Talking through a designed binder for 8-oxo-dGTP diphosphatase

The surface we're looking at is a patch of exposed beta strands, greasy in the middle, with loops on either side that carry charged and polar groups. The protein is bacterial 8-oxo-dGTP diphosphatase, an enzyme that clears an oxidised nucleotide before it can be built into DNA. Over that patch sits a minibinder of 84 residues, mostly helical. Everything here, structures and binding outcomes alike, is a computer's estimate; nothing has been measured.

Here is the target: MKKQTPVKVVAAVIEKDGKVLIAKRRQGDILAGKWEFPGGKIDSGETAEEALKRELHEELDIETEVQDFICSSRYDYEHLSVELLAYRVLHISGDITPHVHDEVRWVLLDDLCAYDFPAANEEIVRRLSSCLDV

And here is the binder we start from: SNDIFVSREEMEELKKKLEKVFEKYKVILPSWVREMFEEAIESGFVELVGDFFHVLKGFFGIPEDLFRELMELQEELVEEAKNQ

Folding the sequences together gives this model.
């Protein structure tokens, strides 16, 4: 067994009034205490848009509309690949209610560098803000 | 470029050691990550287990000491398998 289909994961950049929504990973998770852009794995037979809408509904109780693709980050190893796909997302309705995160927070773009993100999310931060350019 | 496969019993022994390292560092894998881990173990393919740890390091950014402890256990099994 030499190579497998990449595992694809989606992340949502939800913008409102110059801020983006970030979410803090629950205690006991591999990334406990880190922040992330909400999302999850694309299931078999789903598009990235379908996965984002499903994940955001499940995790936050919101209805959303997927907009522009922002970036991808791909992690290829000899026998395993993971790809993160980030999209701009519009919050349509629903009160943001975290079910799998300890906290959600609206953060100014220029303040994103104050938050500890997983390595995979760093390209998203770089695309949204110049705070990593220094 | 020799793929290294070991017995189910050897992989289960490795899994037990790896789970102890996860417990030591208080790591809980998200379900899709756990699924990748379980699939790598079930494959019997020791190098795939190593690749999984590289995903944990590169994608998630786990601490270096955790990464090294995981890799040491996998590398030990690789070396044992080569000497058989």
């Amino acid at each position: 067994m030499k190579k497998q289909t990449p595992v694809k994961v989606v992340a949502a950049v939800i913008e409102k009034d110059g801020k983006v929504l970030i979410a803090k990973r629950r205690q006991g998770d591999i990334l406990a205490g880190k922040w992330e852009f909400p999302g999850g794995k694309i299931d078999s037979g789903e598009t990235a848009e379908e996965a984002l809408k499903r994940e955001l509904h499940e995790e936050l109780d919101i209805e959303t509309e997927v907009q522009d693709f922002i970036c991808s980050s791909r992690y290829d190893y000899e026998h395993l690949s993971v790809e993160l796909l980030a999209y701009r997302v519009l919050h349509i309705s629903g009160d943001i209610t975290p079910h799998v995160h300890d906290e959600v927070r609206w953060v100014l773009l220029d303040d994103l560098c104050a938050y500890d993100f997983p390595a995979a999310n760093e390209e998203i931060v770089r695309r949204l803000s110049s705070c990593l350019d220094v | 470029s020799n793929d290294i496969f070991v017995s189910r019993e050897e992989m289960e022994e490795l899994k037990k050691k790896l789970e102890k390292v996860f417990e030591k560092y208080k790591v809980i894998l998200p379900s899709w990550v756990r699924e990748m881990f379980e699939e790598a173990i079930e494959s019997g393919f020791v190098e795939l287990v190593g690749d999984f740890f590289h995903v944990l390091k590169g994608f998630f950014g786990i601490p270096e000491d955790l990464f090294r402890e995981l890799m040491e256990l996998q590398e030990e099994l690789v070396e044992e398998a080569k000497n058989q």

On the target, Val7, Val9, Tyr75, Val82 and Leu84 make up the greasy strands. One flanking loop runs from Tyr77 through Glu78 and His79 to Leu80, and another from Arg26 to Leu31. The binder's third helix, roughly residues 46 to 60, lies along the strands and the first loop. Its segment from 26 to 30 meets the second loop, and Trp32 and Met36 on helix two reach Val7 and Val9. We try edits in turn, each mutant built on the running best.

The first mutant reads: phenylalanine 45 to valine, glutamate 47 to alanine, phenylalanine 60 to histidine. It is probably a far worse binder, so the start remains the running best. Phe45 had rested on the target's His79, Glu47 sat near Glu78 with the same charge, and Phe60 covered Ile30 and Leu31. The mutant has no reliable predicted interface, so we can't say which edit does the harm. Removing a like charge, at least, doesn't save it.

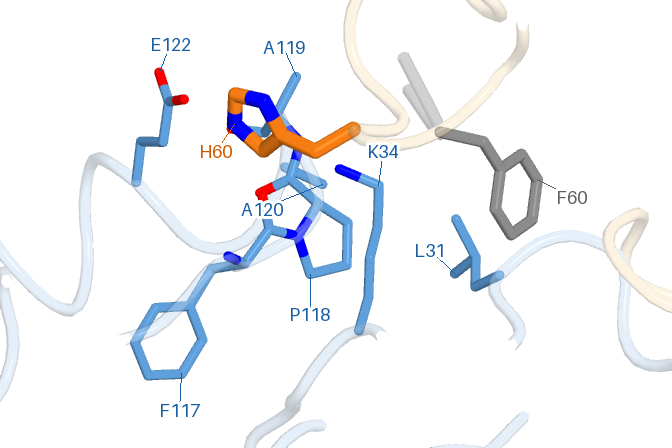
Phenylalanine 60 to histidine, old side chain gray and new one orange, near the target's Leu31, Lys34 and Pro118 in blue. In every panel, a dashed line is a polar contact in that particular model; the text follows the consensus of the predictions, so the two can differ.

Next, the binder with lysine 26 to glycine, proline 30 to phenylalanine and histidine 54 to lysine should bind the target more avidly than the running best, and it takes over that role. Pro30, in the loop before helix two, touched only Ile30. Phe30 reaches Arg25, Asp29, Ile30 and Leu31, presumably because its ring is bigger. Lys54, on helix three, keeps the contact with Tyr77 and the backbone hydrogen bond that His54 had. Gly26 makes only glancing contact, as the lysine did. The three edits arrive together, so none can claim the gain alone.

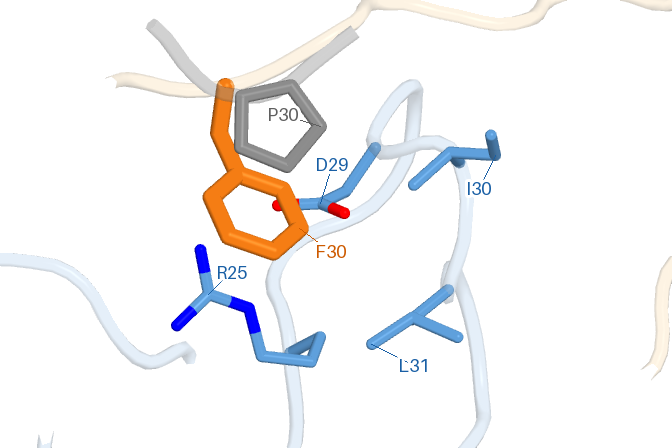
Proline 30 to phenylalanine, with the target's Arg25, Asp29, Ile30 and Leu31.

With phenylalanine 30 to tyrosine, aspartate 51 to lysine, phenylalanine 60 to leucine and isoleucine 62 to leucine, binding comes out far weaker than for the running best in the prediction, and we keep what we had. Asp51, on helix three, touches Tyr77 and Leu80, and its side chain hydrogen-bonds to the backbone of His79. Losing that bond is one plausible cost. Phe30, Phe60 and Ile62 all lean on the Arg25 to Leu31 stretch, but the new interface can't be placed well enough to apportion blame.

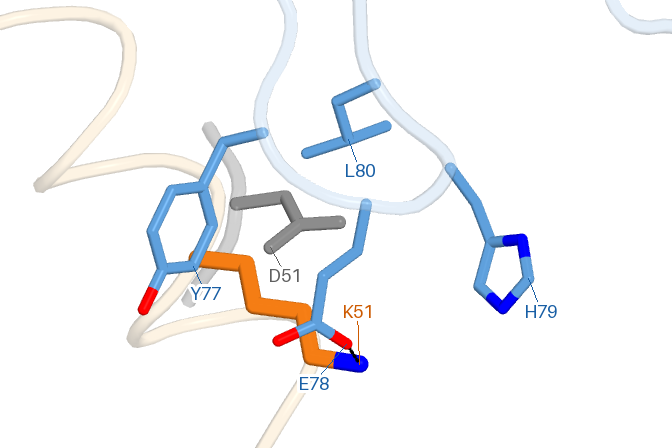
Aspartate 51 to lysine, with the target's Tyr77, Glu78, His79 and Leu80.

Another mutant: phenylalanine 45 to isoleucine, aspartate 51 to phenylalanine, phenylalanine 59 to tyrosine, phenylalanine 60 to leucine. Probably a far worse binder, and it is set aside. This time we can see the contacts. Ile45 loses its steady hold on His79. Phe51 touches Tyr77 and Glu78 but gives up Leu80 and, having no polar group, the hydrogen bond to His79, which is a likely part of the loss. Tyr59 stays against Tyr75, Val82 and Ala120 and adds a hydrogen bond to the backbone of Leu84. Leu60 still meets Leu31. Nearby, Val55 slips off Tyr77 and Val82.

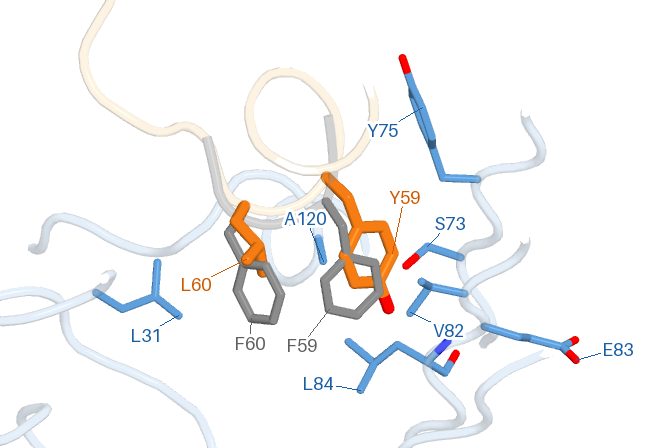
Phenylalanine 59 to tyrosine and phenylalanine 60 to leucine, with the target's Leu31, Tyr75, Val82, Leu84 and Ala120.

The binder with aspartate 3 to isoleucine, lysine 54 to tyrosine, phenylalanine 60 to glutamine and isoleucine 62 to valine should bind the target far less avidly than the running best, which stays in place. Before the edits, Asp3 only grazes His79, Lys54 lies on Tyr77, Phe60 covers Leu31 and Ile62 touches Ile30. Afterwards there is no dependable interface to read, and the old contacts don't tell us which edit matters most.

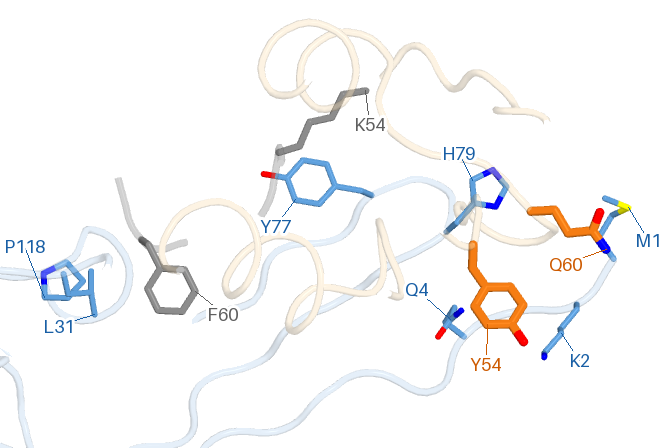
Lysine 54 to tyrosine and phenylalanine 60 to glutamine, with the target's Leu31, Tyr77, His79 and Pro118.

With isoleucine 28 to histidine and valine 55 to leucine, binding comes out about equal to the running best, again as a prediction, and the running best is kept. Residue 28 is in the loop, where its backbone pairs with the backbones of Gly28 and Ile30. Histidine keeps that pairing, which may be why so different a side chain is tolerated. On helix three, Leu55 covers the same Tyr77, Leu80 and Val82 as the valine did.

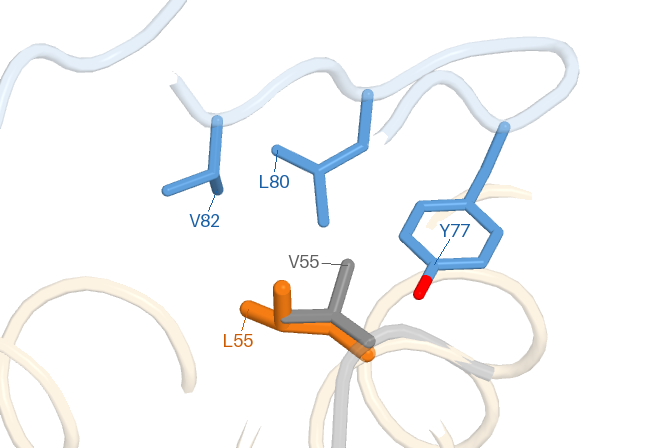
Valine 55 to leucine, with the target's Tyr77, Leu80 and Val82.

Now leucine 48 to histidine with glycine 58 to valine, both on helix three. Probably a worse binder, so it isn't carried forward. Leu48 sat against His79 and Leu80. His48 hydrogen-bonds to the backbone of His79 but loses Leu80, perhaps because a polar ring suits that greasy neighbor less well. Val58 gains a proper contact with Tyr75, where glycine made only a passing one. Elsewhere, Leu29 lets go of Ile30, Phe45 of His79 and Asp51 of Leu80.

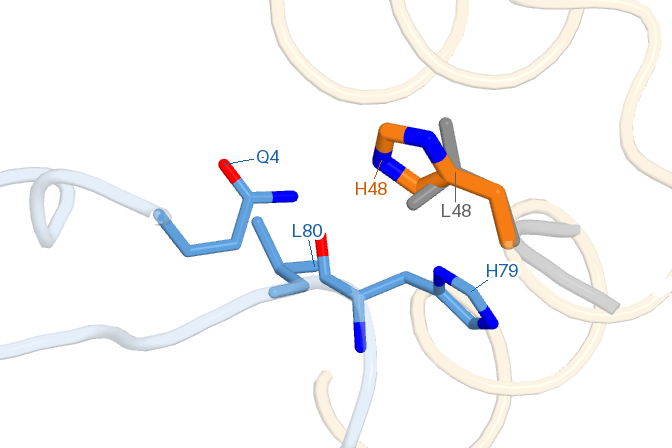
Leucine 48 to histidine, with the target's Gln4, His79 and Leu80.

The binder with leucine 48 to glutamate, leucine 56 to asparagine, phenylalanine 59 to tyrosine and phenylalanine 60 to tyrosine should bind the target far less avidly than the running best, so we stay put. Leu48 meets His79 and Leu80, Leu56 meets Ile30, Phe59 fills the space among Tyr75, Val82, Leu84 and Ala120, and Phe60 covers Leu31. Four greasy side chains turn polar or charged at once, a plausible reason for the drop, though the mutant's own contacts can't be trusted.

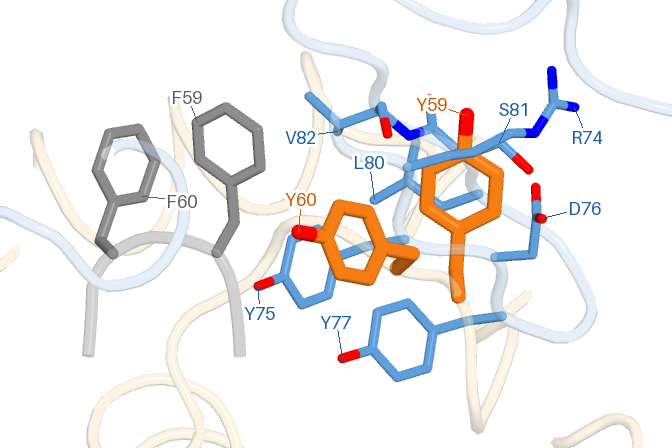
Phenylalanine 59 to tyrosine and phenylalanine 60 to tyrosine, with the target's Tyr75, Tyr77, Leu80 and Val82.

With glycine 58 to glutamine and phenylalanine 60 to glutamine, binding comes out stronger than for the running best in the model, and this mutant replaces it. Gln58 settles on Tyr75 and Ala120 and pairs backbone to backbone with Ala120. Gln60 trades Leu31 for a backbone hydrogen bond to Gln27. The whole binder shifts: Val27 leaves Ile30, and Ile28 loses its pairing with Gly28 and Ile30, while Asp51 reaches Glu78 and Pro63 reaches Leu31. The new backbone bonds may more than repay the lost ones, but the two edits can't be separated.

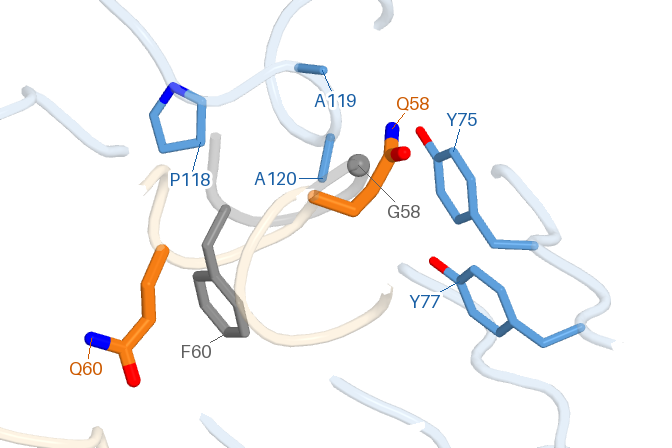
Glycine 58 to glutamine and phenylalanine 60 to glutamine, with the target's Tyr75, Pro118, Ala119 and Ala120.

Next comes glutamate 12 to methionine, phenylalanine 30 to serine, glutamine 60 to aspartate. Probably a neutral change, and the running best is unchanged. Residue 12, on helix one, has no steady contact either way. Phe30 now rests on Arg25 alone, and Ser30 hardly reaches it. Asp60 forms a salt bridge with that same Arg25, and this attraction of opposite charges may make up for the missing ring.

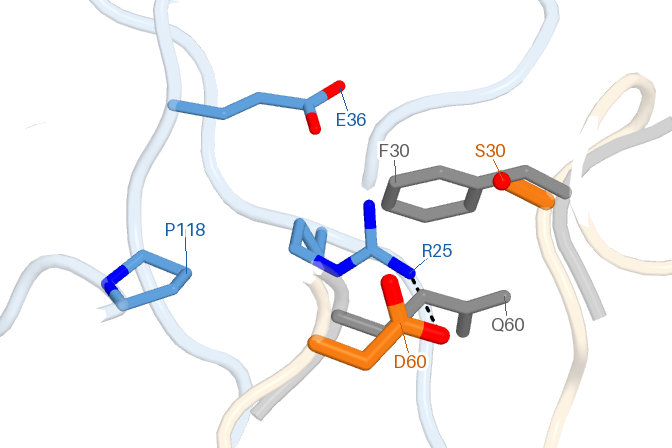
Phenylalanine 30 to serine and glutamine 60 to aspartate, with the target's Arg25, Glu36 and Pro118.

The binder with tyrosine 25 to leucine and phenylalanine 45 to threonine should bind the target far less avidly than the running best, and is dropped. Tyr25, on helix one, rests on Leu31, and Phe45, in the loop before helix three, rests on His79. Neither replacement has a trustworthy predicted position, so the contacts leave this large loss unexplained.

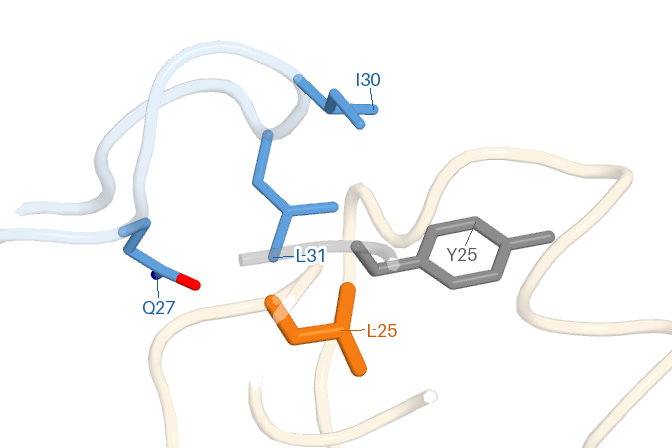
Tyrosine 25 to leucine, with the target's Gln27, Ile30 and Leu31.

With lysine 24 to valine, phenylalanine 30 to isoleucine and glycine 61 to aspartate, binding comes out far weaker than for the running best, by prediction, and nothing is carried over. Lys24 and Gly61 have only light contacts, the first with Ile30 and the second with Gln27, Lys34 and Pro118. Phe30 has its place on Arg25. Those modest contacts don't account for so big a fall.

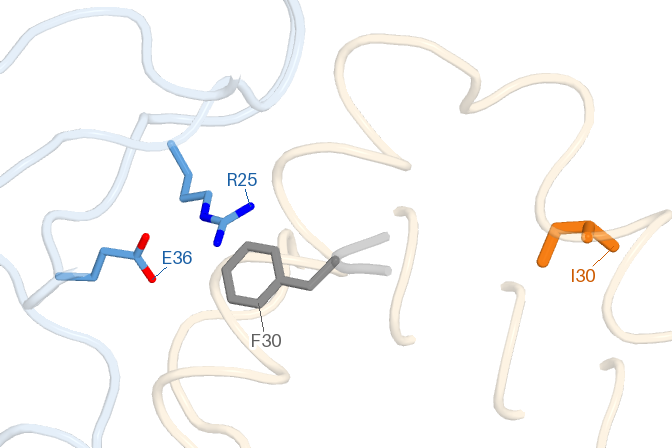
Phenylalanine 30 to isoleucine, with the target's Arg25 and Glu36.

Two loop edits follow: isoleucine 28 to threonine and phenylalanine 30 to proline, the latter restoring the original residue. Probably a far worse binder, so the running best holds. Ile28 touches Arg26 and Phe30 touches Arg25, and neither contact can be confirmed in the mutant. Since serine at 30 was tolerated, losing the ring alone is a poor explanation, and the cause stays open.

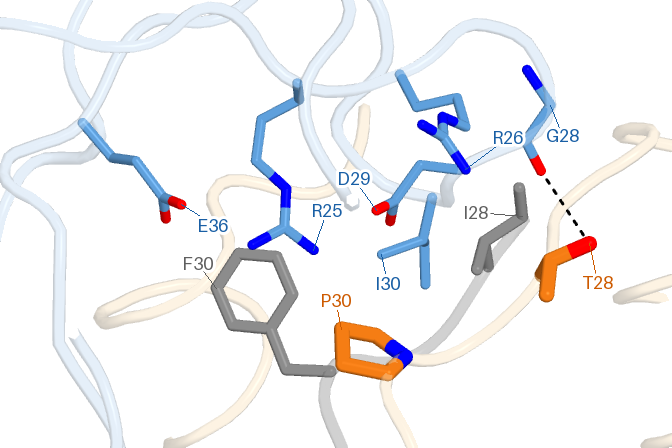
Isoleucine 28 to threonine and phenylalanine 30 to proline, with the target's Arg25, Arg26, Gly28 and Ile30.

The binder with phenylalanine 37 to tyrosine and phenylalanine 45 to leucine should bind the target more avidly than the running best, and becomes the new one. Residue 37, on helix two, has no steady target contact before or after. Leu45 stays on His79, as the phenylalanine did. Asp3 now hydrogen-bonds to His79, though it also sits near the like-charged Glu78, and Leu48 loses Leu80. These are small changes, and they don't fully explain the gain.

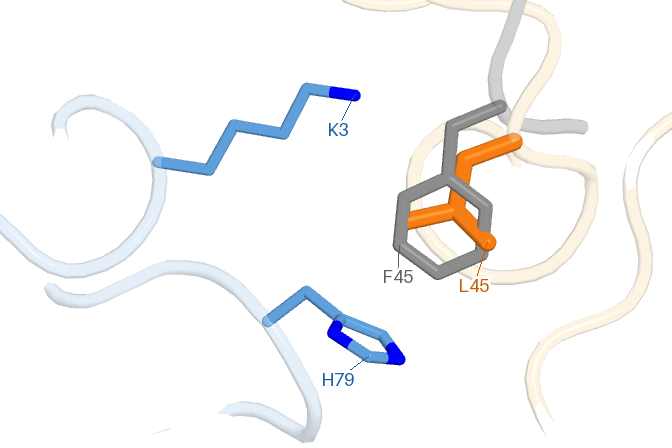
Phenylalanine 45 to leucine, with the target's Lys3 and His79.

With valine 27 to glutamate, phenylalanine 30 to glycine, leucine 48 to phenylalanine and proline 63 to valine, binding comes out far weaker than for the running best in the computation, so we go back. Val27 and Pro63 both lean on Leu31, Phe30 on Arg25 and Leu48 on His79. Placing a charged glutamate by greasy Leu31 is one likely cost, but with no firm interface the four edits can't be told apart.

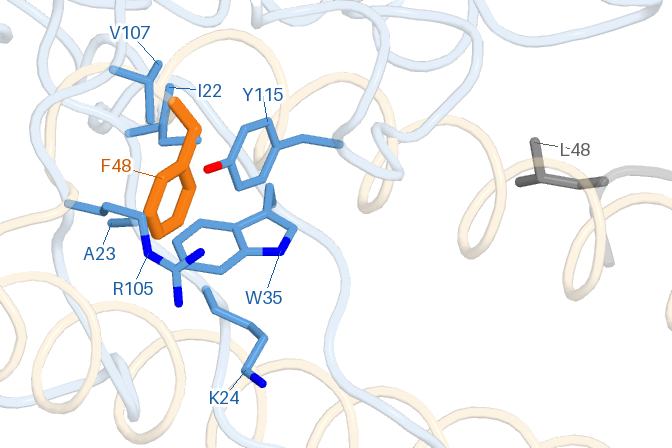
Leucine 48 to phenylalanine, with the target's Ala23, Trp35, Val107 and Tyr115.

Then serine 43 to glutamate, glutamate 47 to tyrosine and leucine 66 to valine. Probably a neutral change, and the running best stays. Residue 43 touches nothing steadily, and residue 66 only skims Leu31 in either form. Tyr47 turns from Glu78 to His79. Asp3 loses its hydrogen bond to His79 and Glu35 its salt bridge with Lys41, while Phe52 picks up Leu80. Taking a negative charge away from Glu78 may help balance those losses.

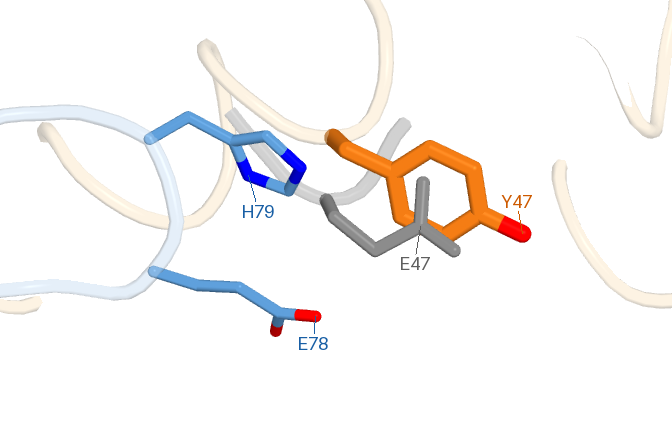
Glutamate 47 to tyrosine, with the target's Glu78 and His79.

The binder with isoleucine 28 to valine, serine 31 to arginine, glutamate 47 to asparagine and valine 78 to lysine should bind the target more avidly than the running best, and it is carried forward. Val28 keeps its contact and backbone hydrogen bond with Gln27 but leaves Arg26. Arg31, at the start of helix two, forms a salt bridge with Glu55 despite having Arg54 close by. Asn47 hydrogen-bonds to Glu78. Residue 78 has no steady contact, and Glu35 loses Lys41. The new polar partners at 31 and 47 probably help, in shares we can't assign.

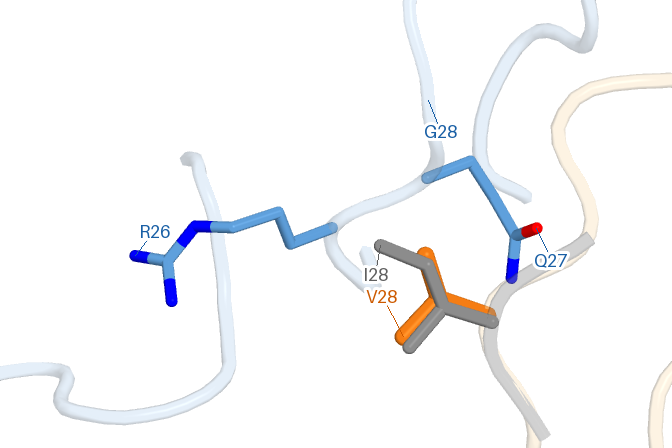
Isoleucine 28 to valine, with the target's Arg26, Gln27 and Gly28.

With phenylalanine 30 to tyrosine, tryptophan 32 to glutamate, glutamine 58 to phenylalanine and glutamine 60 to tyrosine, binding comes out weaker than for the running best, as predicted, and the edits are left behind. Tyr30 moves from Arg25 to Arg26 and Asp29. Glu32 keeps Lys41 but drops Val9, a likely cost, since a charged group is a poor match for valine. Phe58 keeps Tyr75 but gives up backbone pairing with Ala119 and Ala120. Tyr60 gains Leu31. The binder shifts again, restoring Val28's pairing with Gly28 and Ile30 but pulling Asp51 off Glu78.

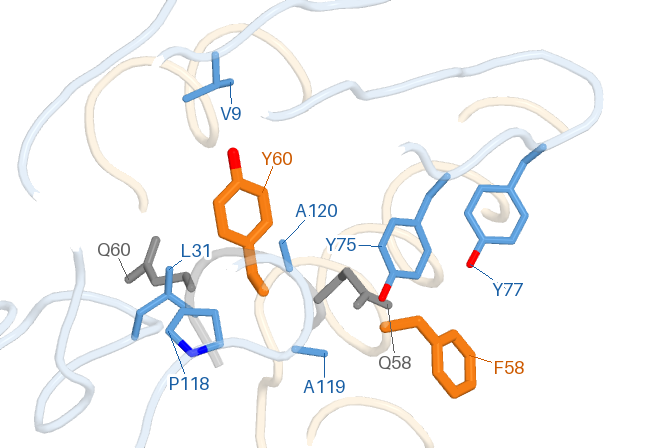
Glutamine 58 to phenylalanine and glutamine 60 to tyrosine, with the target's Leu31, Tyr75, Ala119 and Ala120.

Now lysine 54 to glutamate with proline 63 to valine. Probably a far worse binder, and the running best is untouched. Lys54 lies on Tyr77 and Pro63 on Leu31. With Glu78 next door, a negative charge at 54 may be unwelcome, but the mutant's interface is too uncertain to confirm it, and valine 63 could share the blame.

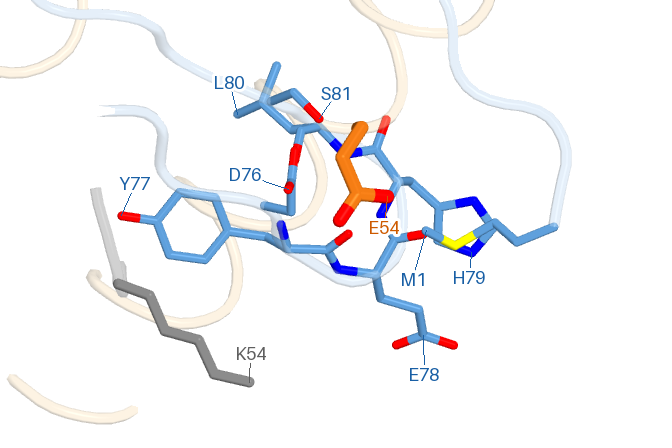
Lysine 54 to glutamate, with the target's Asp76, Tyr77, Glu78 and His79.

That leaves the mutant with valine 28, arginine 31, asparagine 47 and lysine 78 as the overall best, predicted to bind far better than the start. Its full sequence: SNDIFVSREEMEELKKKLEKVFEKYGVVLFRWVREMYEEAIESGLVNLVGDFFKVLKQFQGIPEDLFRELMELQEELKEEAKNQ

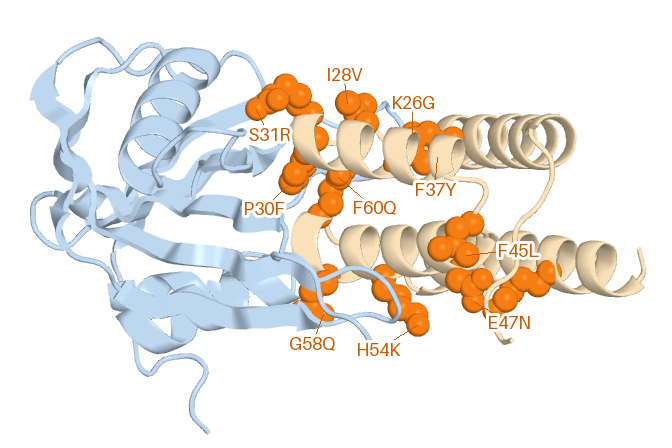
The whole final complex, target pale blue and binder pale orange, with the side chains that differ from the start as orange spheres.

So what does this target want from a binder? The predictions favor a third helix that is greasy where it faces the strands. Phe59 stays among Tyr75, Val82, Leu84 and Ala120, and both sets that made it tyrosine fell far behind. Position 55 takes valine or leucine. Leucine is the safest choice at 48, where histidine, glutamate and phenylalanine all came in losing sets. On helix two, Trp32 and Met36 cover Val7 and Val9, and the one set with a charge at 32 did worse.

Around that core, polar groups need definite partners. Keep aspartate at 51: its side chain bonds to the backbone of the Glu78 to Leu80 loop, and neither lysine nor phenylalanine held up there. Asparagine at 47 suits Glu78, and arginine at 31 suits Glu55. Lysine is favored at 54 over tyrosine or glutamate, and glutamine at 58 over valine or phenylalanine. At 45, leucine did best against His79; valine, isoleucine and threonine, which all branch right beside the backbone, appeared only in sets that did far worse.

The loop is harder to read. Valine suits 28, and histidine was tolerated there. Phenylalanine at 30 came in with a gain, yet serine matched it when aspartate 60 came too. Glutamine at 60 appeared in both a losing and a winning set. Proline 63 is best left alone, since both sets that changed it fell a long way. Most of these edits traveled in company, so treat each preference as a lead to test one change at a time.